The target was a bacterial 8-oxo-dGTP diphosphatase.

Target sequence: MIIITQSVHIKVTCAIIEKEGKVLCAQRSEKMNLPLKWEFPGGKVEGGEDLATCLKREIKEELGVEIDVLKRLPSNFHIYSNLKLELIPFRCSLQTFEIDLLEHAKVLWLPVEKLKDLDWAEADVPIVDYYIQNYK

Starting minibinder sequence: SPEMQLMLELAPILIDFGPRILKRRDKEPVAQKVRKALEKANEAGGTAEEAVKFIKEEGVTVEEVLEILQ

Co-folded model of the target and the binder:
């Protein structure tokens, strides 16, 4: 018998990688859930690792690049009866320039004013909106 | 159908966050079954109801879904 009364808190990081006034946008592959939707790349925080370490690890695995993690942006929460999911965005800069599409179908570098042209995964939409409103 | 209601609540998480949450568990049988179910659901329309349908067809319980999301 499994007890379901304990809440679960999942933390997922994502990277808003900036370069020369543009933002890196990644398109999910056909093998991913919600294929061809756009997202900011990242992943689940594992084993108590700190957030910046998690994000650098995920970006290296997904895109083959090194990033500097610059600033945490406000989390977006998705709350359910037994589970709370926190999507944690960071502004980042690119240390290296070669992108390897190791997991995603496609990447685009877009200026801020073009970000809303993409078909974003639903979870990423509030983060895109916040970023646009607070772009400096 | 409390189990069904909970599974319907969890399905949007699996649909939207699955790639970012389950990547590290891709060798586990339950995660493989969930991924297979979500692929079928996407082909059938991508709704939470379709995801729940195919997850049940794979024999995956709501408790197993909660465990792999941790």
């Amino acid at each position: 018998m499994i007890i379901i009364t304990q809440s679960v808190h999942i933390k997922v990081t994502c990277a808003i990688i900036e370069k020369e006034g543009k933002v890196l946008c990644a398109q999910r592959s056909e093998k991913m859930n919600l294929p061809l939707k756009w997202e900011f790349p990242g992943g689940k925080v594992e084993g108590g690792e700190d957030l910046a370490t998690c994000l650098k690890r995920e970006i290296k695995e997904e895109l083959g690049v090194e990033i500097d993690v610059l600033k945490r942006l406000p989390s977006n929460f998705h709350i359910y009866s037994n589970l709370k999911l926190e999507l944690i965005p960071f502004r980042c800069s690119l240390q290296t320039f070669e992108i390897d599409l190791l997991e995603h179908a496609k990447v685009l570098w877009l200026p801020v004013e073009k970000l809303k042209d993409l078909d974003w995964a639903e979870a990423d939409v509030p983060i895109v909106d916040y970023y646009i409103q607070n772009y400096k | 159908s409390p189990e069904m209601q909970l599974m319907l609540e969890l399905a949007p998480i699996l649909i939207d966050f699955g790639p970012r949450i389950l990547k590290r568990r891709d060798k586990e049988p339950v995660a493989q079954k969930v991924r297979k179910a979500l692929e079928k659901a996407n082909e059938a329309g991508g709704t939470a109801e379709e995801a729940v349908k195919f997850i049940k067809e794979e024999g995956v319980t709501v408790e197993e879904v909660l465990e792999i999301l941790q």

All structures and binding effects described here were computed, and none was measured.

The first step applied E9N/L38Y to the starting design, the initial incumbent. Binder Glu9 lay against target Tyr80 and hydrogen-bonded to Ser81, while Leu38 rested on target Asn33. The predicted effect on binding was neutral, and the incumbent was retained. Asn9 kept the tyrosine contact without the hydrogen bonds, suggesting that these contributed little, and Tyr38 only grazed the target.

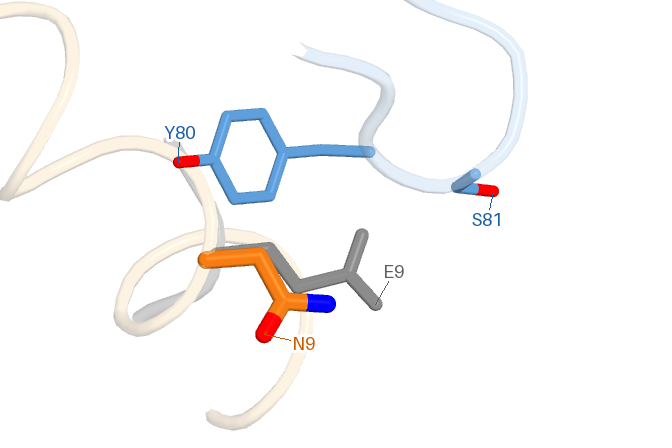
E9N beside target Tyr80 and Ser81, with the old side chain gray, the new one orange and target residues blue. These views use one predicted model apiece and draw its polar contacts as dashes; the discussion ignores those that don't recur across predictions.

D16R/R24L replaced Asp16, which formed a salt bridge with target Arg28, and Arg24, which paired with target Glu58 and Glu61. The variant was predicted to grip the target less firmly than the incumbent and was discarded. It could not be placed reliably, so repulsion between the new Arg16 and target Arg28 remained only a plausible explanation.

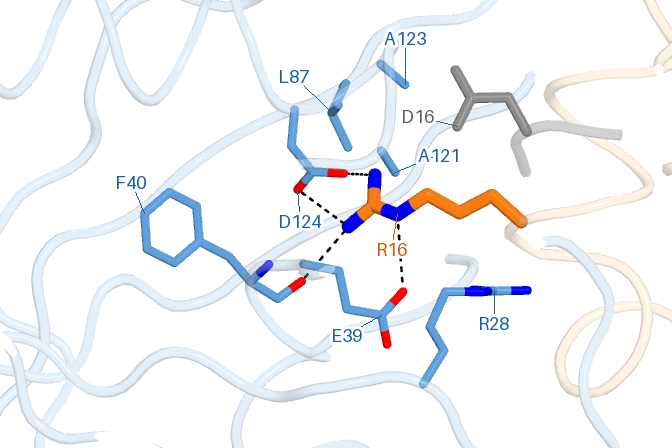
D16R with target residues including Arg28, Ala123 and Asp124.

E9D/V62L shortened Glu9, next to target Tyr80 and Ser81, and enlarged Val62, a fourth-helix residue without a stable target contact. Applied to the incumbent, the pair was computed to be binding-neutral and was not kept. Asp9 scarcely reached the tyrosine and Leu62 remained unengaged, again implying that the glutamate's hydrogen bonds were dispensable.

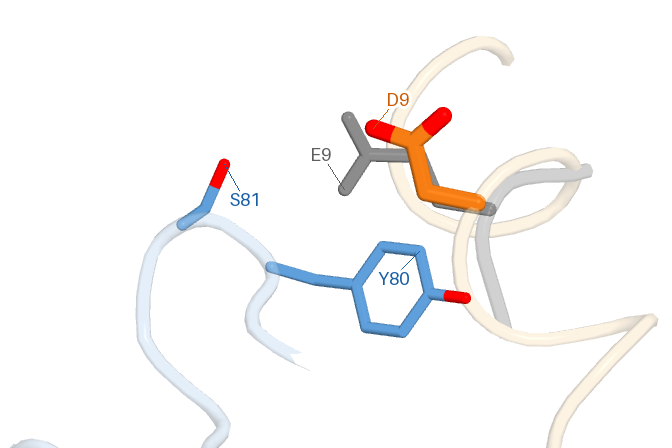
E9D beside target Tyr80 and Ser81.

P12Q/R24K altered Pro12, which brushed target Tyr80 from the first helix, and loop residue Arg24, which bridged to target Glu58 and Glu61. The result was a stronger predicted binder, which became the incumbent. Gln12 made no lasting contact and Lys24 lost the salt bridges, although binder Arg20 gained a hydrogen bond to the backbone of target Phe40. The mutated residues' contacts did not explain the gain; removing a proline may have relaxed the helix.

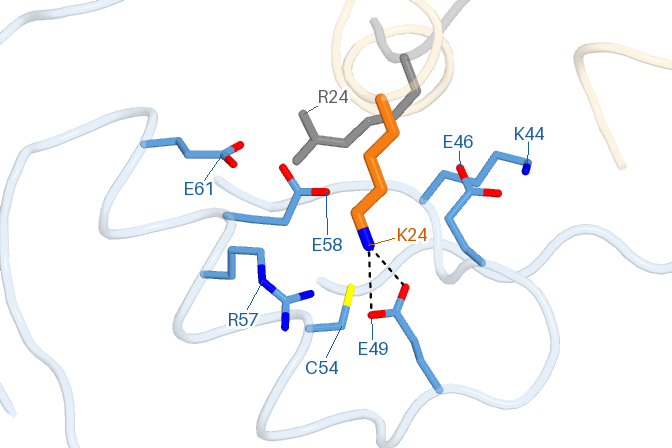
R24K with target residues including Glu46, Arg57, Glu58 and Glu61.

P19A/E63G changed Pro19, which sat against target Met32, and Glu63, which touched target Ile2. The modelled effect on binding was neutral, leaving the incumbent in place. Ala19 engaged target Glu30 instead, partly through its backbone, while Gly63 lost contact. Neither original contact appeared essential, though a new salt bridge from Lys24 to target Glu61 may have compensated.

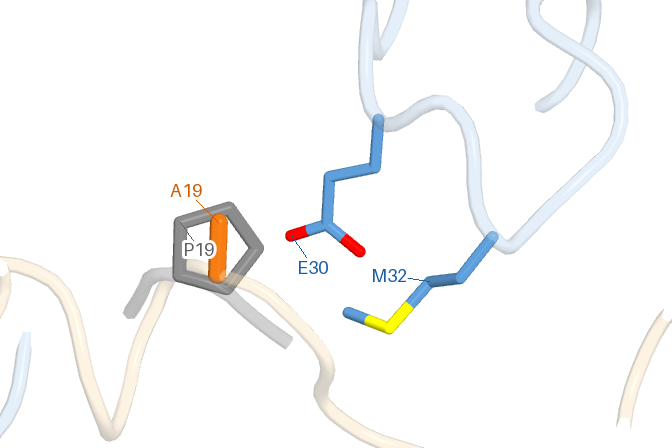
P19A beside target Glu30 and Met32.

L14T/D16Y replaced Leu14, in marginal contact with target Asn33, and Asp16, whose backbone hydrogen-bonded to target Arg28. This yielded a binder expected to hold less firmly than the incumbent, and it was dropped. Tyr16 preserved the backbone bond and added one to target Glu122, while Thr14 made no persistent contact. These contacts offered no clear cause, but tyrosine's bulk or threonine's lower helix propensity could have contributed.

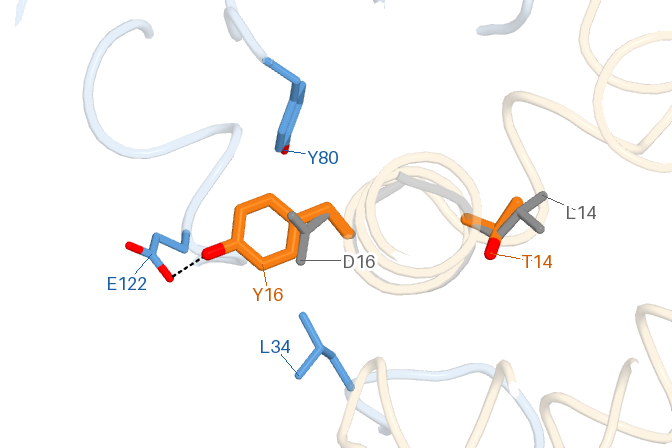
L14T/D16Y with target Leu34, Tyr80 and Glu122.

K23R/N42G exchanged loop residue Lys23, paired with target Glu58 and Glu62, and removed the Asn42 side chain from beside target Pro35. The combination was binding-neutral in the prediction and was not adopted. Arg23 kept the salt bridges and also leaned on target Glu103, whereas Gly42 lost the proline contact. A gain and a loss may have cancelled.

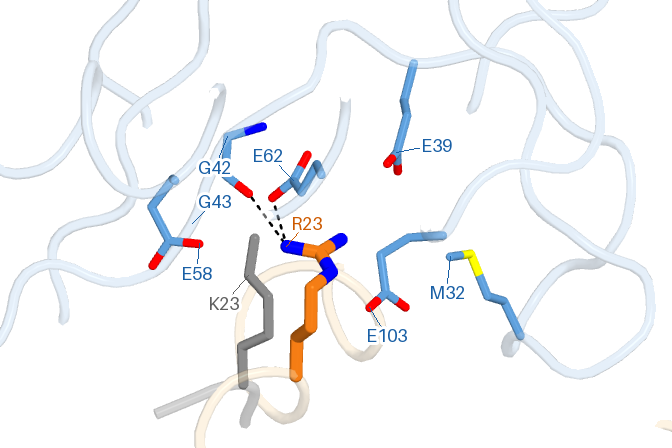
K23R with target residues including Gly42, Glu58, Glu62 and Glu103.

E9A/K23R combined the same exchange beside target Glu58 and Glu62 with truncation of Glu9, then hydrogen-bonded to target Ser81 and Asn82. With these swapped in, the design was predicted to bind more strongly and became the incumbent. Ala9 still touched target Tyr80, which binder Gln12 and Asp16 now also contacted, and Arg23 added a salt bridge to target Glu103. Either the helix-favoring alanine or the wider charge pairing could have been responsible.

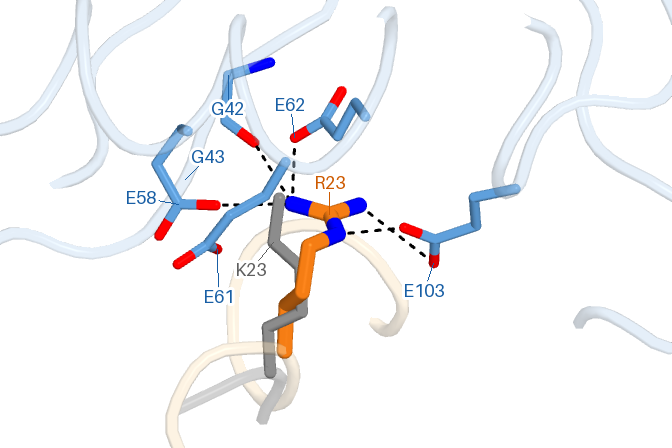
K23R near target Gly42, Gly43, Glu58, Glu61, Glu62 and Glu103.

R20Y/R23D replaced Arg20, which paired with target Glu39 and Asp124, and Arg23, which paired with target Glu58, Glu62 and Glu103. Applied to the incumbent, it disfavored predicted binding and was rejected. Tyr20 lay against target Val12 and Cys14 and hydrogen-bonded to Asp124, but the salt bridges of both positions vanished, and Asp23 faced target Glu103. Charge complementarity with this acidic surface had probably suffered.

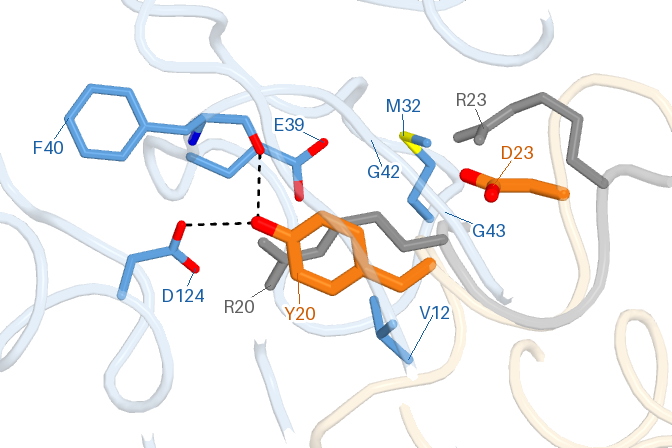
R20Y/R23D with target residues including Val12, Glu39, Phe40 and Asp124.

R20D/R23H substituted the same arginines among the same target carboxylates. It produced a weaker binder in the model, so the incumbent stood. Asp20 sat close to the like-charged target Glu39, and His23 hydrogen-bonded to target Glu58, Glu61 and Glu103. Hydrogen bonding apparently could not make up for the lost ion pairs and added repulsion.

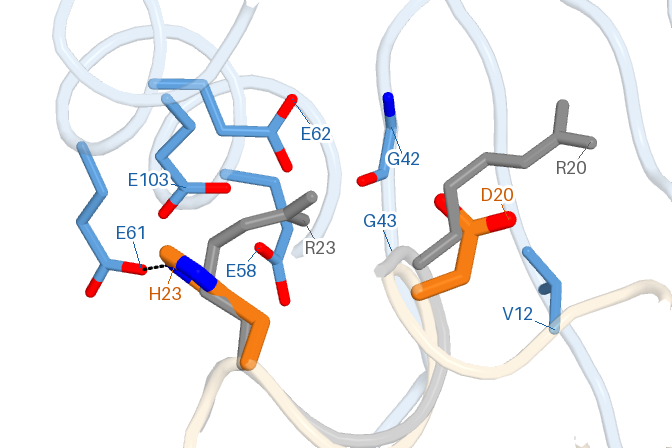
R20D/R23H with target residues including Val12, Glu58, Glu61 and Glu103.

R23K/N42H returned position 23 to lysine amid the target glutamates and replaced Asn42, which contacted target Asn33 and Pro35. The computed effect on binding was negative, and the pair was set aside. Lys23 retained the salt bridges but lost the hydrogen bond to the backbone of target Gly42, while His42 kept only the proline contact. A looser fit at either site might have accounted for the decline.

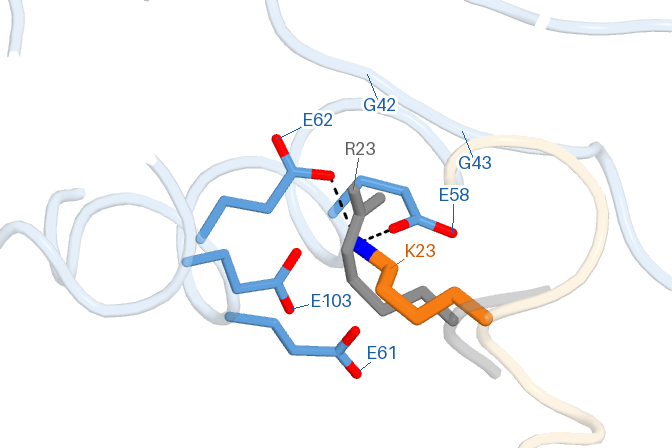
R23K with target residues including Gly42, Glu58, Glu62 and Glu103.

R20A/I21Y truncated Arg20, the partner of target Glu39 and Asp124, and enlarged Ile21, which rested on target Lys44. The design ended up a far weaker predicted binder and was abandoned. No dependable binding arrangement emerged. Loss of the arginine's charge was a likely cause, although crowding by Tyr21 could not be excluded.

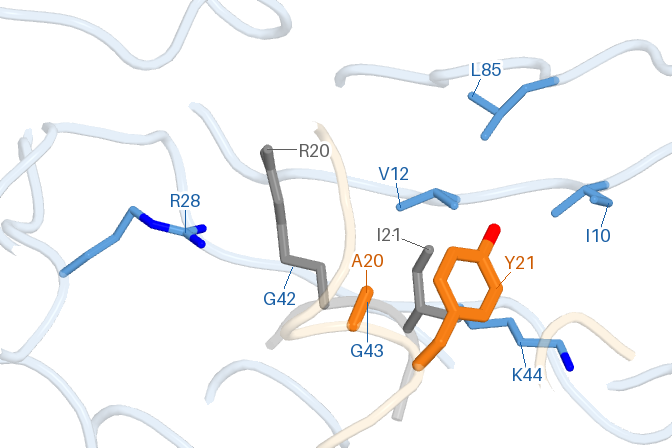
R20A/I21Y with target residues including Ile10, Val12, Arg28 and Lys44.

L6V/R20E shortened Leu6, which touched target Ile4 and Leu83, and reversed the charge of Arg20 beside target Glu39 and Asp124. The mutations strongly disfavored modelled binding and were not retained. Glu20 found a salt bridge with target Arg28 but also approached target Glu39, and Val6 lost its hydrophobic partners. The site around position 20 seemed to prefer a cation despite the target's own arginine.

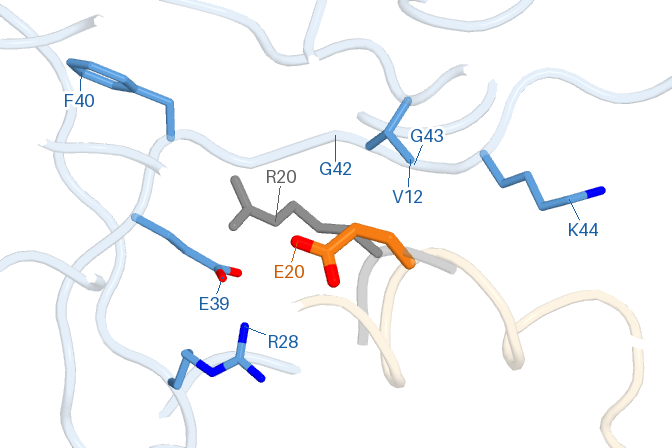
R20E with target residues including Val12, Arg28 and Glu39.

R23K/A31K placed lysines at Arg23, among target Glu58, Glu62 and Glu103, and at Ala31, a second-helix residue with no regular target contact. The resulting binder was predicted to grip far more firmly and became the incumbent. Binder Lys31 formed a salt bridge with target Glu46, while Lys23 kept its bonds to target Gly42, Glu58 and Glu62. Because R23K had earlier accompanied a loss, the new ion pair was the likelier source of the gain, though it was not tested alone.

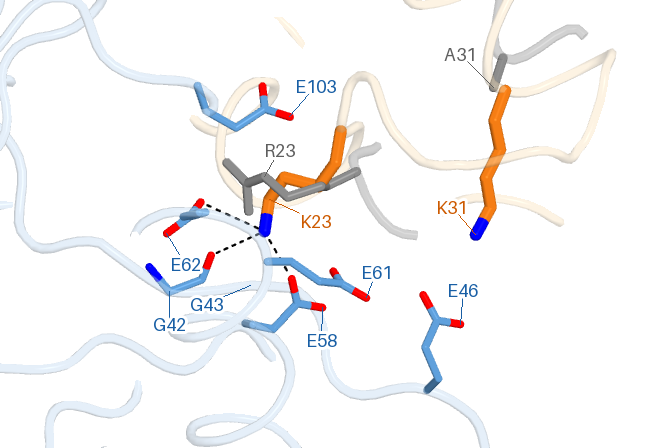
R23K/A31K with target residues including Glu46, Glu58, Glu62 and Glu103.

I13L/I21K altered Ile13, nestled against target Ile10, Tyr80 and Leu83, and Ile21, beside target Lys44. The predicted effect was strongly negative, and the incumbent remained. Leu13 kept the tyrosine contact but traded the others for target Leu85. Lys21 lay against target Val12 and Lys44, where a positive charge was presumably ill suited to its nonpolar and cationic neighbors.

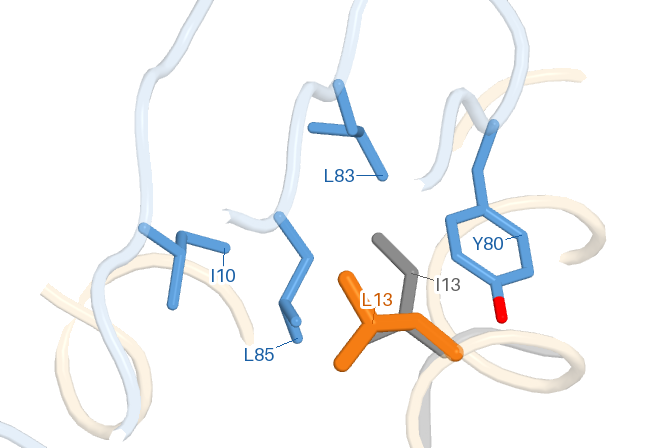
I13L among target Ile10, Tyr80, Leu83 and Leu85.

L6V/I15L changed Leu6, now resting on target Leu83, and Ile15, which lay along target Asn33 and Leu34. Swapping these in left a weaker computed binder, which was not carried forward. Val6 disengaged, Leu15 retained only the asparagine contact, and the bridge from binder Lys31 to target Glu46 disappeared. Even conservative substitutions thus appeared able to disturb the fit of the first helix.

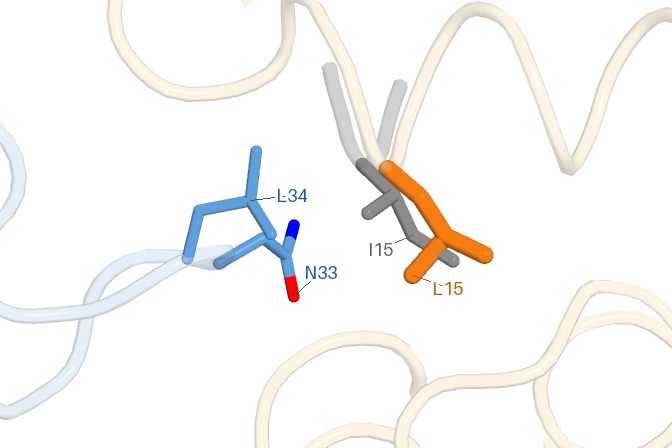
I15L beside target Asn33 and Leu34.

R20P/K31I replaced binder Arg20, paired with target Glu39 and Asp124, and binder Lys31, paired with target Glu46. The variant was expected to hold far less firmly than the incumbent and was discarded. Both new residues merely skimmed the target, and the binder shifted position. The missing salt bridges probably mattered, and proline may also have distorted the helix.

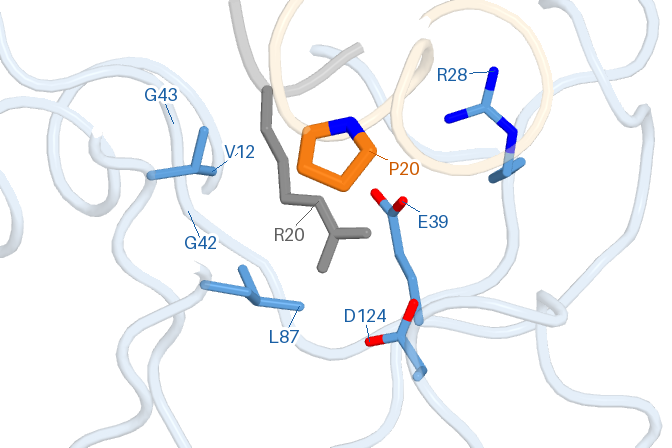
R20P with target residues including Val12, Arg28, Glu39 and Asp124.

F17N/K24M changed Phe17, surrounded by target His78, Tyr80, Leu85, Leu87 and Ala123, and Lys24, which now hydrogen-bonded to target Leu102 and Glu103. Applied to the incumbent, it heavily disfavored predicted binding and was rejected. Asn17 reached only target Leu85, and Met24 kept only its backbone bond to target Glu103. Withdrawing an aromatic ring from a largely hydrophobic pocket was a plausible cause, though the mutations were not separated.

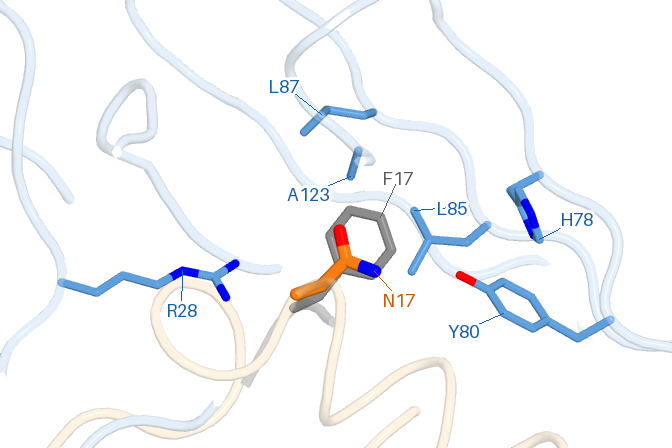
F17N among target Arg28, His78, Tyr80, Leu85, Leu87 and Ala123.

I13L/I21A revisited Ile13, against target Ile10, Tyr80 and Leu83, and trimmed Ile21 beside target Lys44. It gave a weaker predicted binder and was not kept. Leu13 again moved toward target Leu85, and Ala21 hardly reached the lysine. Since I13L/I21K had cost the same incumbent more, lysine at position 21 appeared more damaging than alanine; the share owed to I13L remained unresolved.

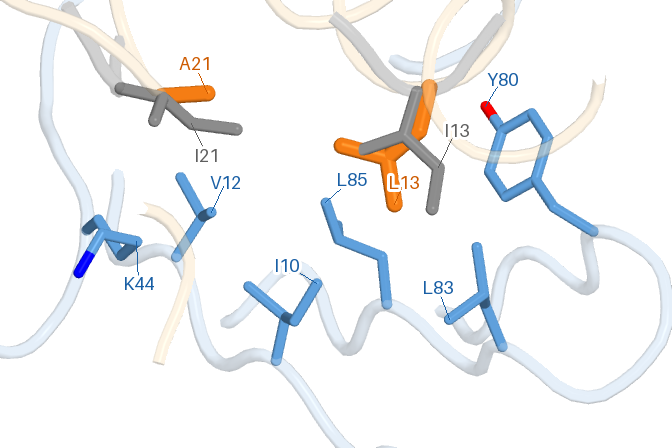
I13L/I21A with target Ile10, Val12, Lys44, Tyr80, Leu83 and Leu85.

The best design overall was therefore the incumbent established by R23K/A31K. It differed from the start by E9A/P12Q/R24K/A31K and was predicted to bind far more strongly, through a confidently modelled interface.

Final sequence: SPEMQLMLALAQILIDFGPRILKKRDKEPVKQKVRKALEKANEAGGTAEEAVKFIKEEGVTVEEVLEILQ

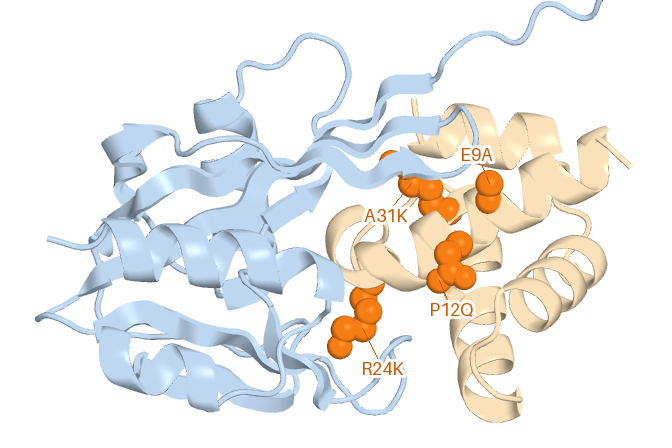
The final complex, with the target pale blue, the binder pale orange and side chains that differ from the start as orange spheres.

Taken together, the predictions favored a binder that met the target's acidic residues with positive charges: Arg20 for target Glu39 and Asp124, lysine or arginine at position 23 for target Glu58 and Glu62, and Lys31 for target Glu46. They also favored a closely fitted hydrophobic first helix, with aromatic Phe17 in the pocket by target Leu85 and Leu87, supported by Leu6 and by isoleucines at positions 13, 15 and 21. Binder position 9 needed no more than alanine, and the best design carried glutamine instead of proline at 12 and retained Asp16. Although paired mutations left individual contributions uncertain, the predictions argued against replacing Arg20, placing an acid at 23 or a lysine at 21, introducing bulky residues at 16, or shrinking the hydrophobic side chains at 6 and 17.